The target is a pentapeptide repeat-containing protein from Azospirillum.

Target sequence: MSESFRSPDGHQAAPAERRRPSDEALDAVLAAHRLWLESVGREGRQADLRHADLSGRSLWRANLRRARFDGCDLRGADLDHADASGANFDGACLEWASLWNARLGKARLCQADLRNANLDHADLSGANLSEADCTEASLWGARLHGADLRTATGLIGDQLANALGDPDTRLPDRREA

Starting binder: MTEEEEHEYLVAMYKSIGIGDADLSNADEMSIEELKEKILEVALKKLPESKTRYLFAIRKILR

Predicted starting complex, target first:
């Protein structure tokens, strides 16, 4: 009965980089990031949330362009309508995350865990999903123009039936239409 | 989220999951409460077709 399980901040591991930021800390990171984008790098700071615990967090409509989420825990996070164009999610856990209508153009999702993620209507144009696990992910209406899905796993059955692609979309060898 | 933003979000969601539903053409005129009821009705009906897609809709409405 050791329920002293107060997970988010006590068990995540090593030093501050792997801890769960407070709401205030996350807001500050995102504010500095927006300034960084608006000033073309002269002010603020690029968001660096690598290896952070952001599980269950709301990033609804956040401006995450070119943010760093490498290895981040985003399980169950809400990224609906977020602009994450060019962001790096390599190795991130996005299981059960919602990215409904998110912009992910040219995002890196290499080796990301997208199991049961909702990517309906997401813009994944030019995104790199090499080795991503898309088991049970929903891609209804997703834009896959130029996306690299060749080594993505779990894409079976109807997952791609209602996605939008073009001749430059690179699909797994065993895809069934 | 403002009421206007919530309304726009729910309209977009209903238009996405409710393809084929008779009331879809009236989506923009529905209240937030009507949209939530409609989305839940449609998602529950279609759940066997795609668990992930329609479970997300249900979870958004019930939160």
């Amino acid at each position: 009965m050791s329920e002293s399980f107060r997970s988010p901040d006590g068990h995540q591991a090593a030093p501050a980089e792997r801890r769960r930021p407070s709401d205030e800390a996350l807001d500050a990171v995102l504010a500095a990031h927006r300034l960084w984008l608006e000033s073309v790098g002269r002010e603020g700071r690029q968001a660096d949330l690598r290896h952070a615990d952001l599980s269950g967090r709301s990033l609804w409509r956040a401006n995450l362009r070119r943010a760093r989420f490498d290895g981040c825990d985003l399980r169950g996070a809400d990224l609906d309508h977020a602009d994450a164009s060019g962001a790096n999610f390599d190795g991130a856990c996005l299981e059960w995350a919602s990215l409904w209508n998110a912009r992910l153009g040219k995002a890196r999702l290499c080796q990301a865990d997208l199991r049961n993620a909702n990517l309906d209507h997401a813009d994944l144009s030019g995104a790199n999903l090499s080795e991503a696990d898309c088991t049970e992910a929903s891609l209804w209406g997703a834009r896959l123009h130029g996306a690299d899905l060749r080594t993505a796993t779990g894409l079976i059955g109807d997952q791609l039936a209602n996605a939008l692609g073009d001749p430059d979309t690179r699909l797994p060898d065993r895809r069934e239409a | 989220m403002t009421e206007e933003e919530e309304h726009e979000y729910l309209v977009a969601m209903y238009k996405s999951i409710g393809i084929g539903d008779a009331d879809l053409s009236n989506a923009d005129e529905m209240s937030i409460e009507e949209l939530k009821e409609k989305i839940l009705e449609v998602a529950l009906k279609k759940l066997p077709e795609s668990k992930t897609r329609y479970l997300f809709a249900i979870r958004k409405i019930l939160r």

All structures and binding effects described here are computed, and none has been observed experimentally.

The first mutant, S50R, is predicted to bind much worse than the starting binder, which remains the parent. The binder's S50 sits in a loop with no lasting hold on the target, yet with arginine there the complex cannot be modelled reliably. No lost serine contact explains this, so perhaps the long, charged side chain is hard to accommodate.

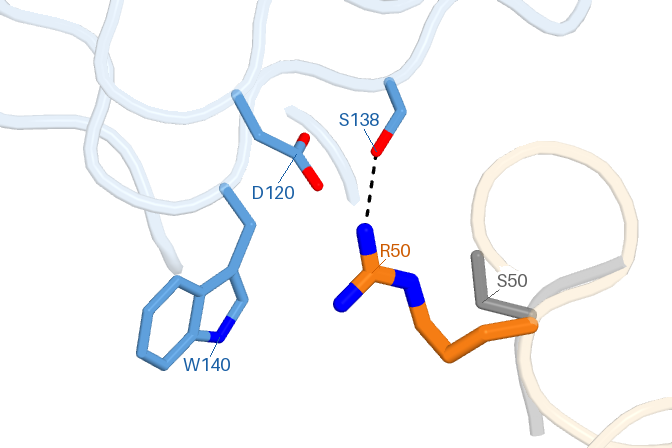
S50R near target D120, S138 and W140, with the old side chain gray, the new one orange and target residues blue. These views use one predicted model apiece and draw its polar contacts as dashes; the text goes by what most predictions agree on, which may be fewer bonds.

With Y9W+F56W, computed binding goes down sharply. In the parent, Y9 on helix 1 hydrogen-bonds to target D80 and lies against H81 and W100, while F56 on helix 3 covers target W96, A97, S98 and N118. The mutant has no convincing placement. The indoles may be too bulky, though either substitution could be responsible.

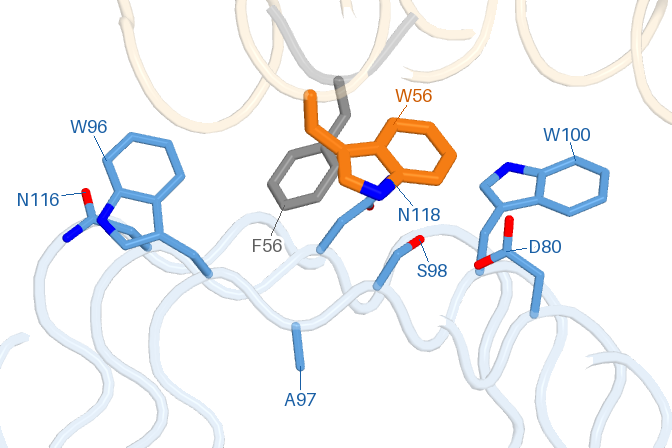
F56W, from the double mutant, among target residues including W96, S98 and N118.

R53V, on helix 3, is expected to reduce affinity greatly. The arginine forms a salt bridge with target D120 and rests against W140. Valine has neither its charge nor its reach, which probably explains why the binder no longer settles into a clear position.

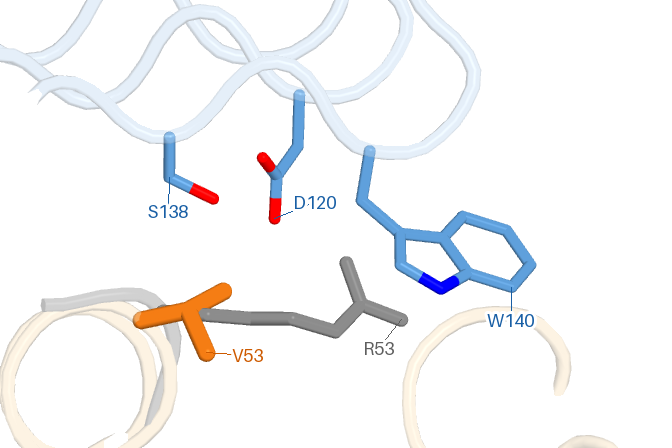
R53V laid onto the parent's pose, beside target D120, S138 and W140.

F56H is predicted to improve binding, and this mutant becomes the parent. Histidine keeps a ring against target W96, S98 and N118, gives up A97, and adds a hydrogen bond to the backbone of N116. The site seems to suit a compact ring that can also satisfy a polar group.

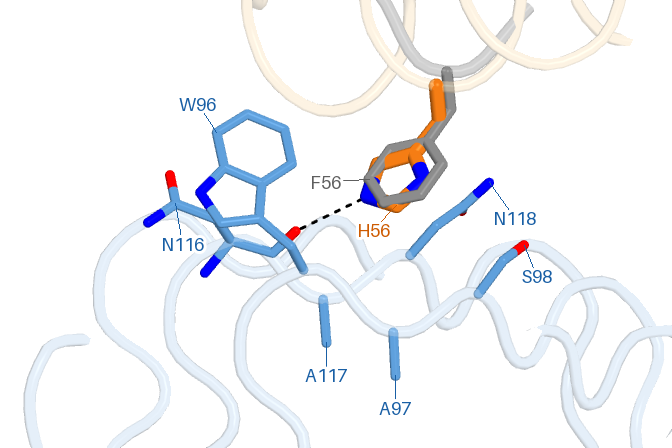
F56H with target W96, S98, N116 and N118.

S16D, on helix 1, is expected to enhance affinity greatly and is carried forward. Serine touches and hydrogen-bonds to target H121, whereas aspartate does so with both H121 and W100. A carboxylate can accept hydrogen bonds from both rings, which apparently outweighs the nearby negative charge of target D120.

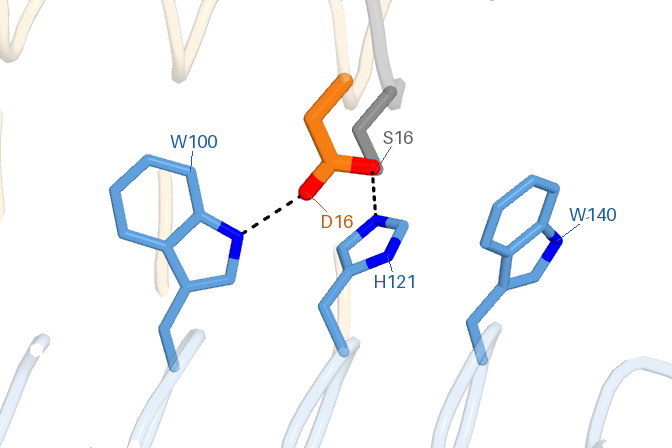
S16D beside target W100, H121 and W140.

Repeated on this new parent, R53V again sends computed binding far down. The arginine's pairing with target D120 and its contact with W140 are removed, and no dependable arrangement emerges. The gains at binder positions 16 and 56 evidently cannot compensate.

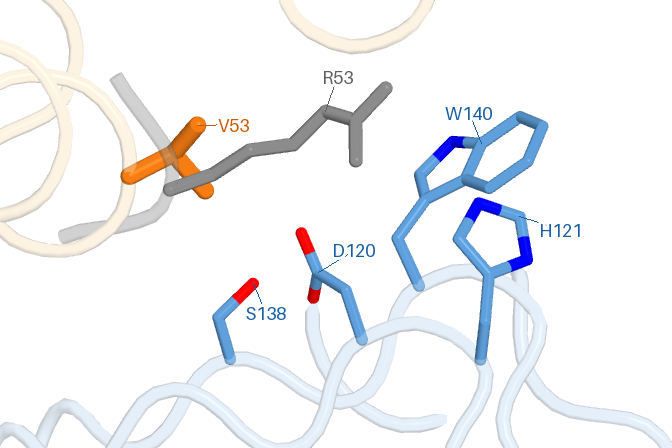
R53V with target D120, H121, S138 and W140.

D16S+R53V is predicted to bind far worse than the parent. It takes away both the carboxylate that links target W100 and H121 and the salt bridge to D120, leaving the binder's position uncertain. Since R53V does similar harm alone, this says little more about position 16.

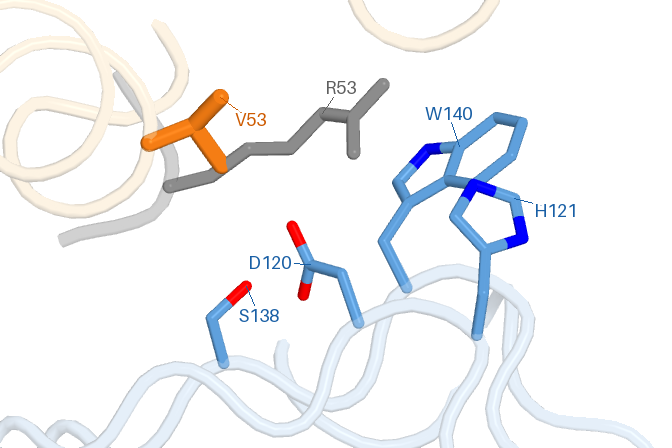
R53V from the double mutant, superimposed on the parent's pose near target D120, H121 and W140.

E5H, on helix 1, is predicted to impair binding severely. Glutamate and histidine both lie against target W60, so the contacts do not account for the drop. Losing negative charge near target R61 may matter, although the salt bridge that E5 makes with it in the starting binder is absent from this parent.

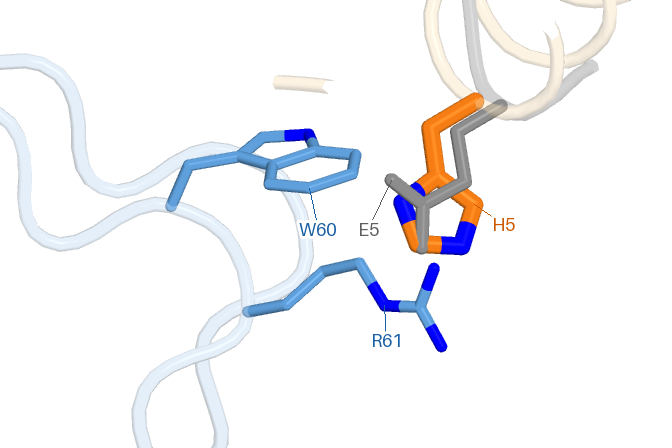
E5H next to target W60 and R61.

Computed binding goes down with E5D+M13R. The binder's D5 stays against target W60 and forms a salt bridge with R61, while R13, also on helix 1, meets target W100 as methionine does. Placing a charge at a hydrophobic contact could be the cost, but the two substitutions are not tested separately.

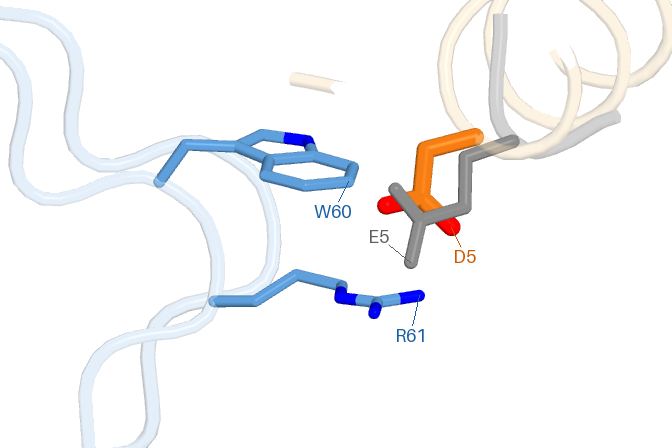
The E5D substitution with target W60 and R61.

For R53A, the prediction is much worse binding, with no well-defined complex. A methyl group cannot replace arginine against target D120 and W140. That alanine fares like valine suggests the trouble is the missing arginine more than valine's branched shape.

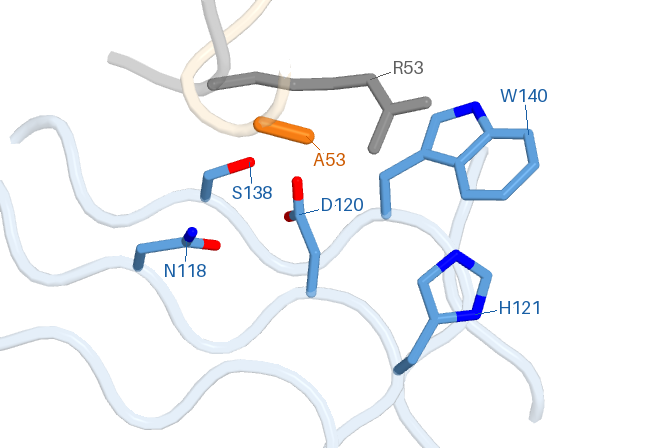
R53A among target residues including N118, D120 and W140.

Y9Q+S50Q is expected to reduce affinity. The binder's Q9 still reaches target W100 but loses tyrosine's hydrogen bond to D80 and its contacts with D80 and H81. Position 50 merely trades a glancing contact with target S138 for equally faint ones with W140 and N162. The tyrosine looks like the greater loss, though the pair cannot establish that.

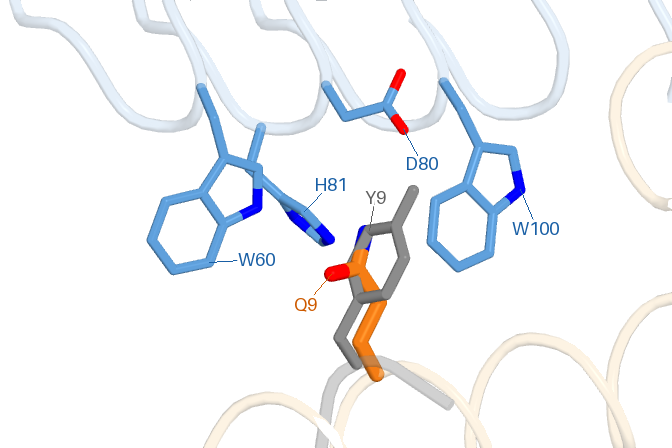
The Y9Q substitution near target W60, D80, H81 and W100.

G20E+L55M leaves computed binding about the same, so the parent is kept. In a binder loop, E20 just grazes target W140, where glycine has no consistent contact. On helix 3, methionine takes over leucine's place against target W96, one hydrophobic side chain standing in for another.

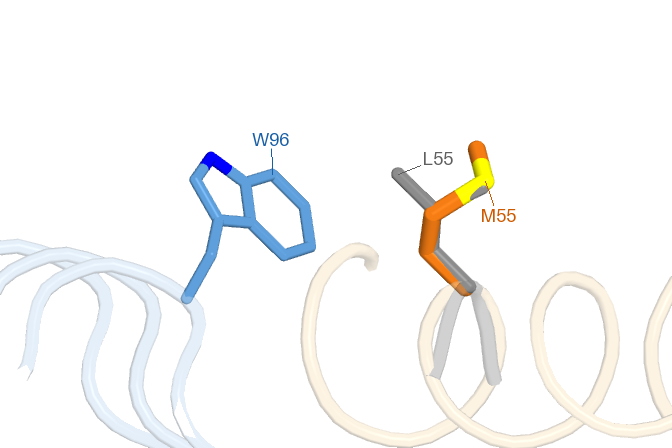
The L55M substitution beside target W96.

L55F makes no appreciable difference to predicted binding and is not retained. Phenylalanine leans on target W96 just as leucine does, so an aromatic ring seems to offer nothing extra here.

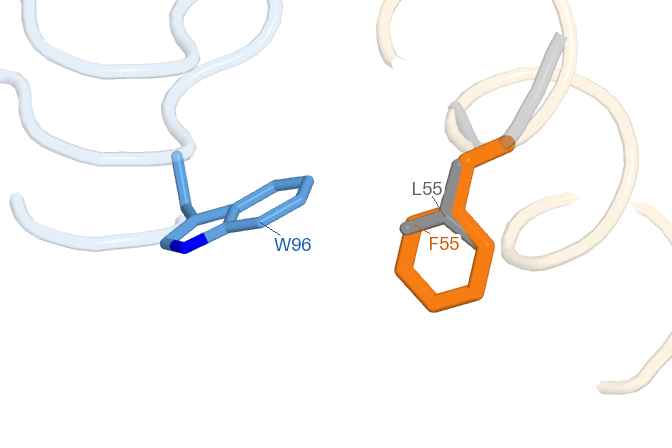
L55F alongside target W96.

The I19V+S50Y mutant is predicted to bind about as well as the parent, which stays in place. Shortening the binder's loop residue I19 loses its contact with target W140, while Y50 settles against target S138 and W140. These effects may cancel, or both may be small. Since tyrosine fits at position 50, size alone is unlikely to explain S50R.

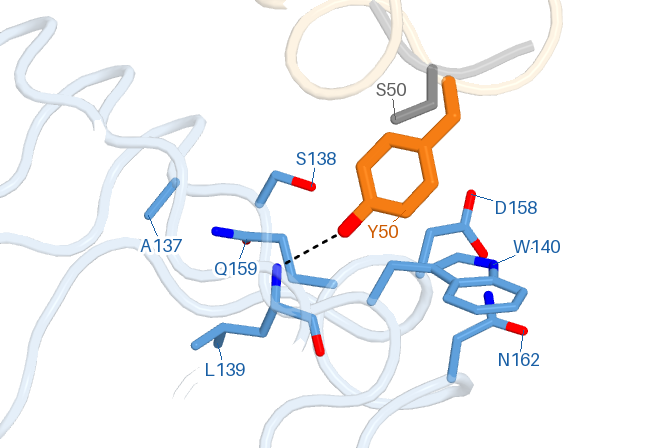
The S50Y substitution with target S138, W140 and their neighbours.

With A12E+M13I, computed binding goes up, and both substitutions pass into the parent. These helix 1 positions stay against target W100, and E12 adds a hydrogen bond to target H81, which the binder's Y9 no longer touches. On helix 3, R59 gains a hydrogen bond to the backbone of target W96, and the binder's K60 comes against target W100. The added polar contacts are a plausible cause, but neither substitution can take the credit alone.

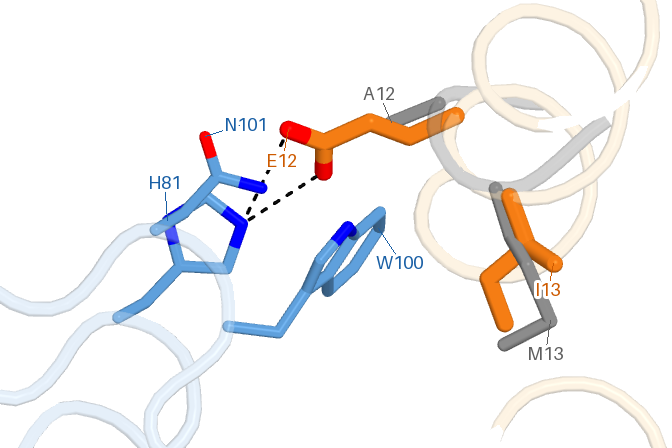
A12E+M13I by target H81, W100 and N101.

R53M is expected to reduce affinity steeply. Methionine only brushes target D120 and S138, without the salt bridge or the W140 contact, and the binder's D16 also loses its close fit against target H121. A long side chain is apparently insufficient without arginine's charged tip.

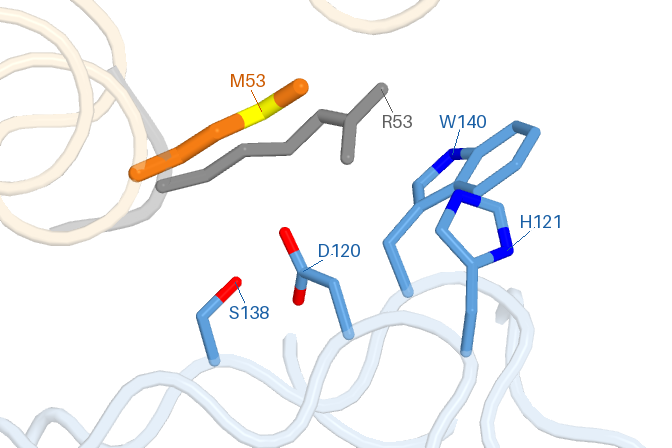
R53M near target D120, H121, S138 and W140.

Y9L+L55M is predicted to impair binding. The binder's L9 keeps contact with target W100 but loses D80, having no hydroxyl to offer it, and this time M55 makes no stable contact with target W96. The earlier neutral result involving L55M points toward the tyrosine, although the lost W96 contact may contribute.

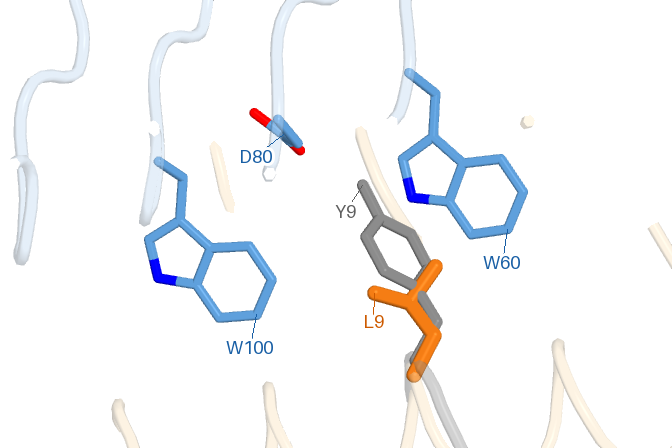
The Y9L substitution with target W60, D80 and W100.

T52N+R63V is predicted to bind much worse and is set aside. On helix 3, N52 keeps threonine's contact with target N116 and its hydrogen bond to the E136 backbone, exchanges S138 for W96, and adds a hydrogen bond to N116. At the binder's C-terminus, valine loses the salt bridge from R63 to target D78 and finds no replacement. That is the more obvious loss, but a penalty from N52 cannot be excluded.

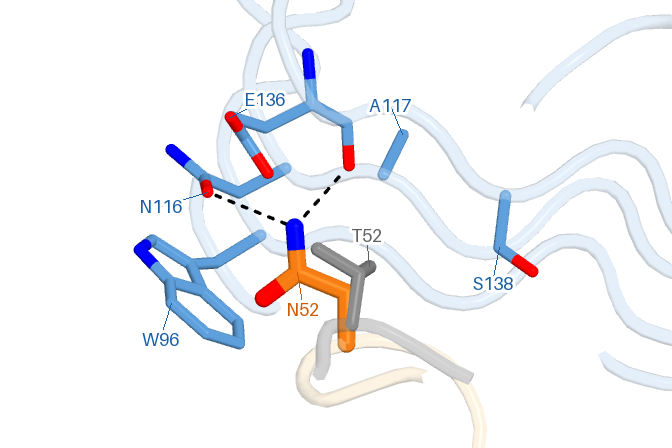
The T52N substitution among target W96, N116, E136 and S138.

The best design overall carries A12E+M13I+S16D+F56H. Its interface is modelled with confidence, and it is predicted to bind far better than the starting binder.

Final binder: MTEEEEHEYLVEIYKDIGIGDADLSNADEMSIEELKEKILEVALKKLPESKTRYLHAIRKILR

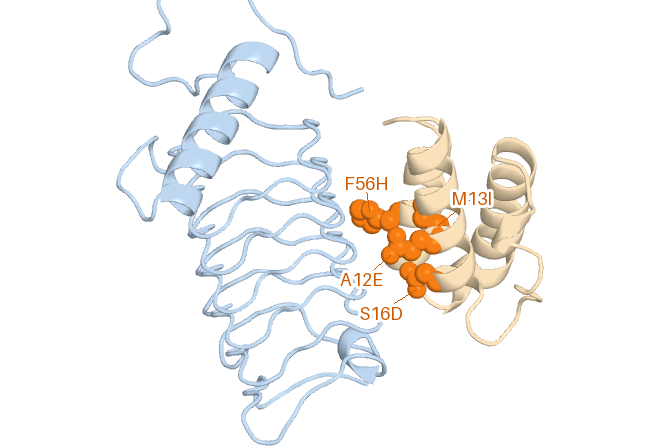
The final complex, with the target pale blue, the binder pale orange and the side chains of A12E+M13I+S16D+F56H as orange spheres.

The predictions favor a binder that covers this target's tryptophans while pairing with the polar groups beside them. On helix 1, that means aspartate at 16 to hydrogen-bond with target W100 and H121, and E12 together with I13 against W100, the glutamate also reaching H81. Tyrosine appears preferable at 9, where it serves both target D80 and W100, and glutamate is favored over histidine at 5, beside target W60.

On helix 3, the clearest preference is for arginine at 53, against target D120 and W140. Position 56 favors histidine, a small ring that can hydrogen-bond to the target backbone, while the binder's K60 and terminal R63 supply positive partners for target D80 and D78. Position 55 seems to accept several hydrophobic side chains. The predictions argue against uncharged replacements for R53 and against arginine at 50. Less certainly, because the evidence comes from paired substitutions, they also disfavor tryptophans at 9 and 56, arginine at 13 and the loss of R63.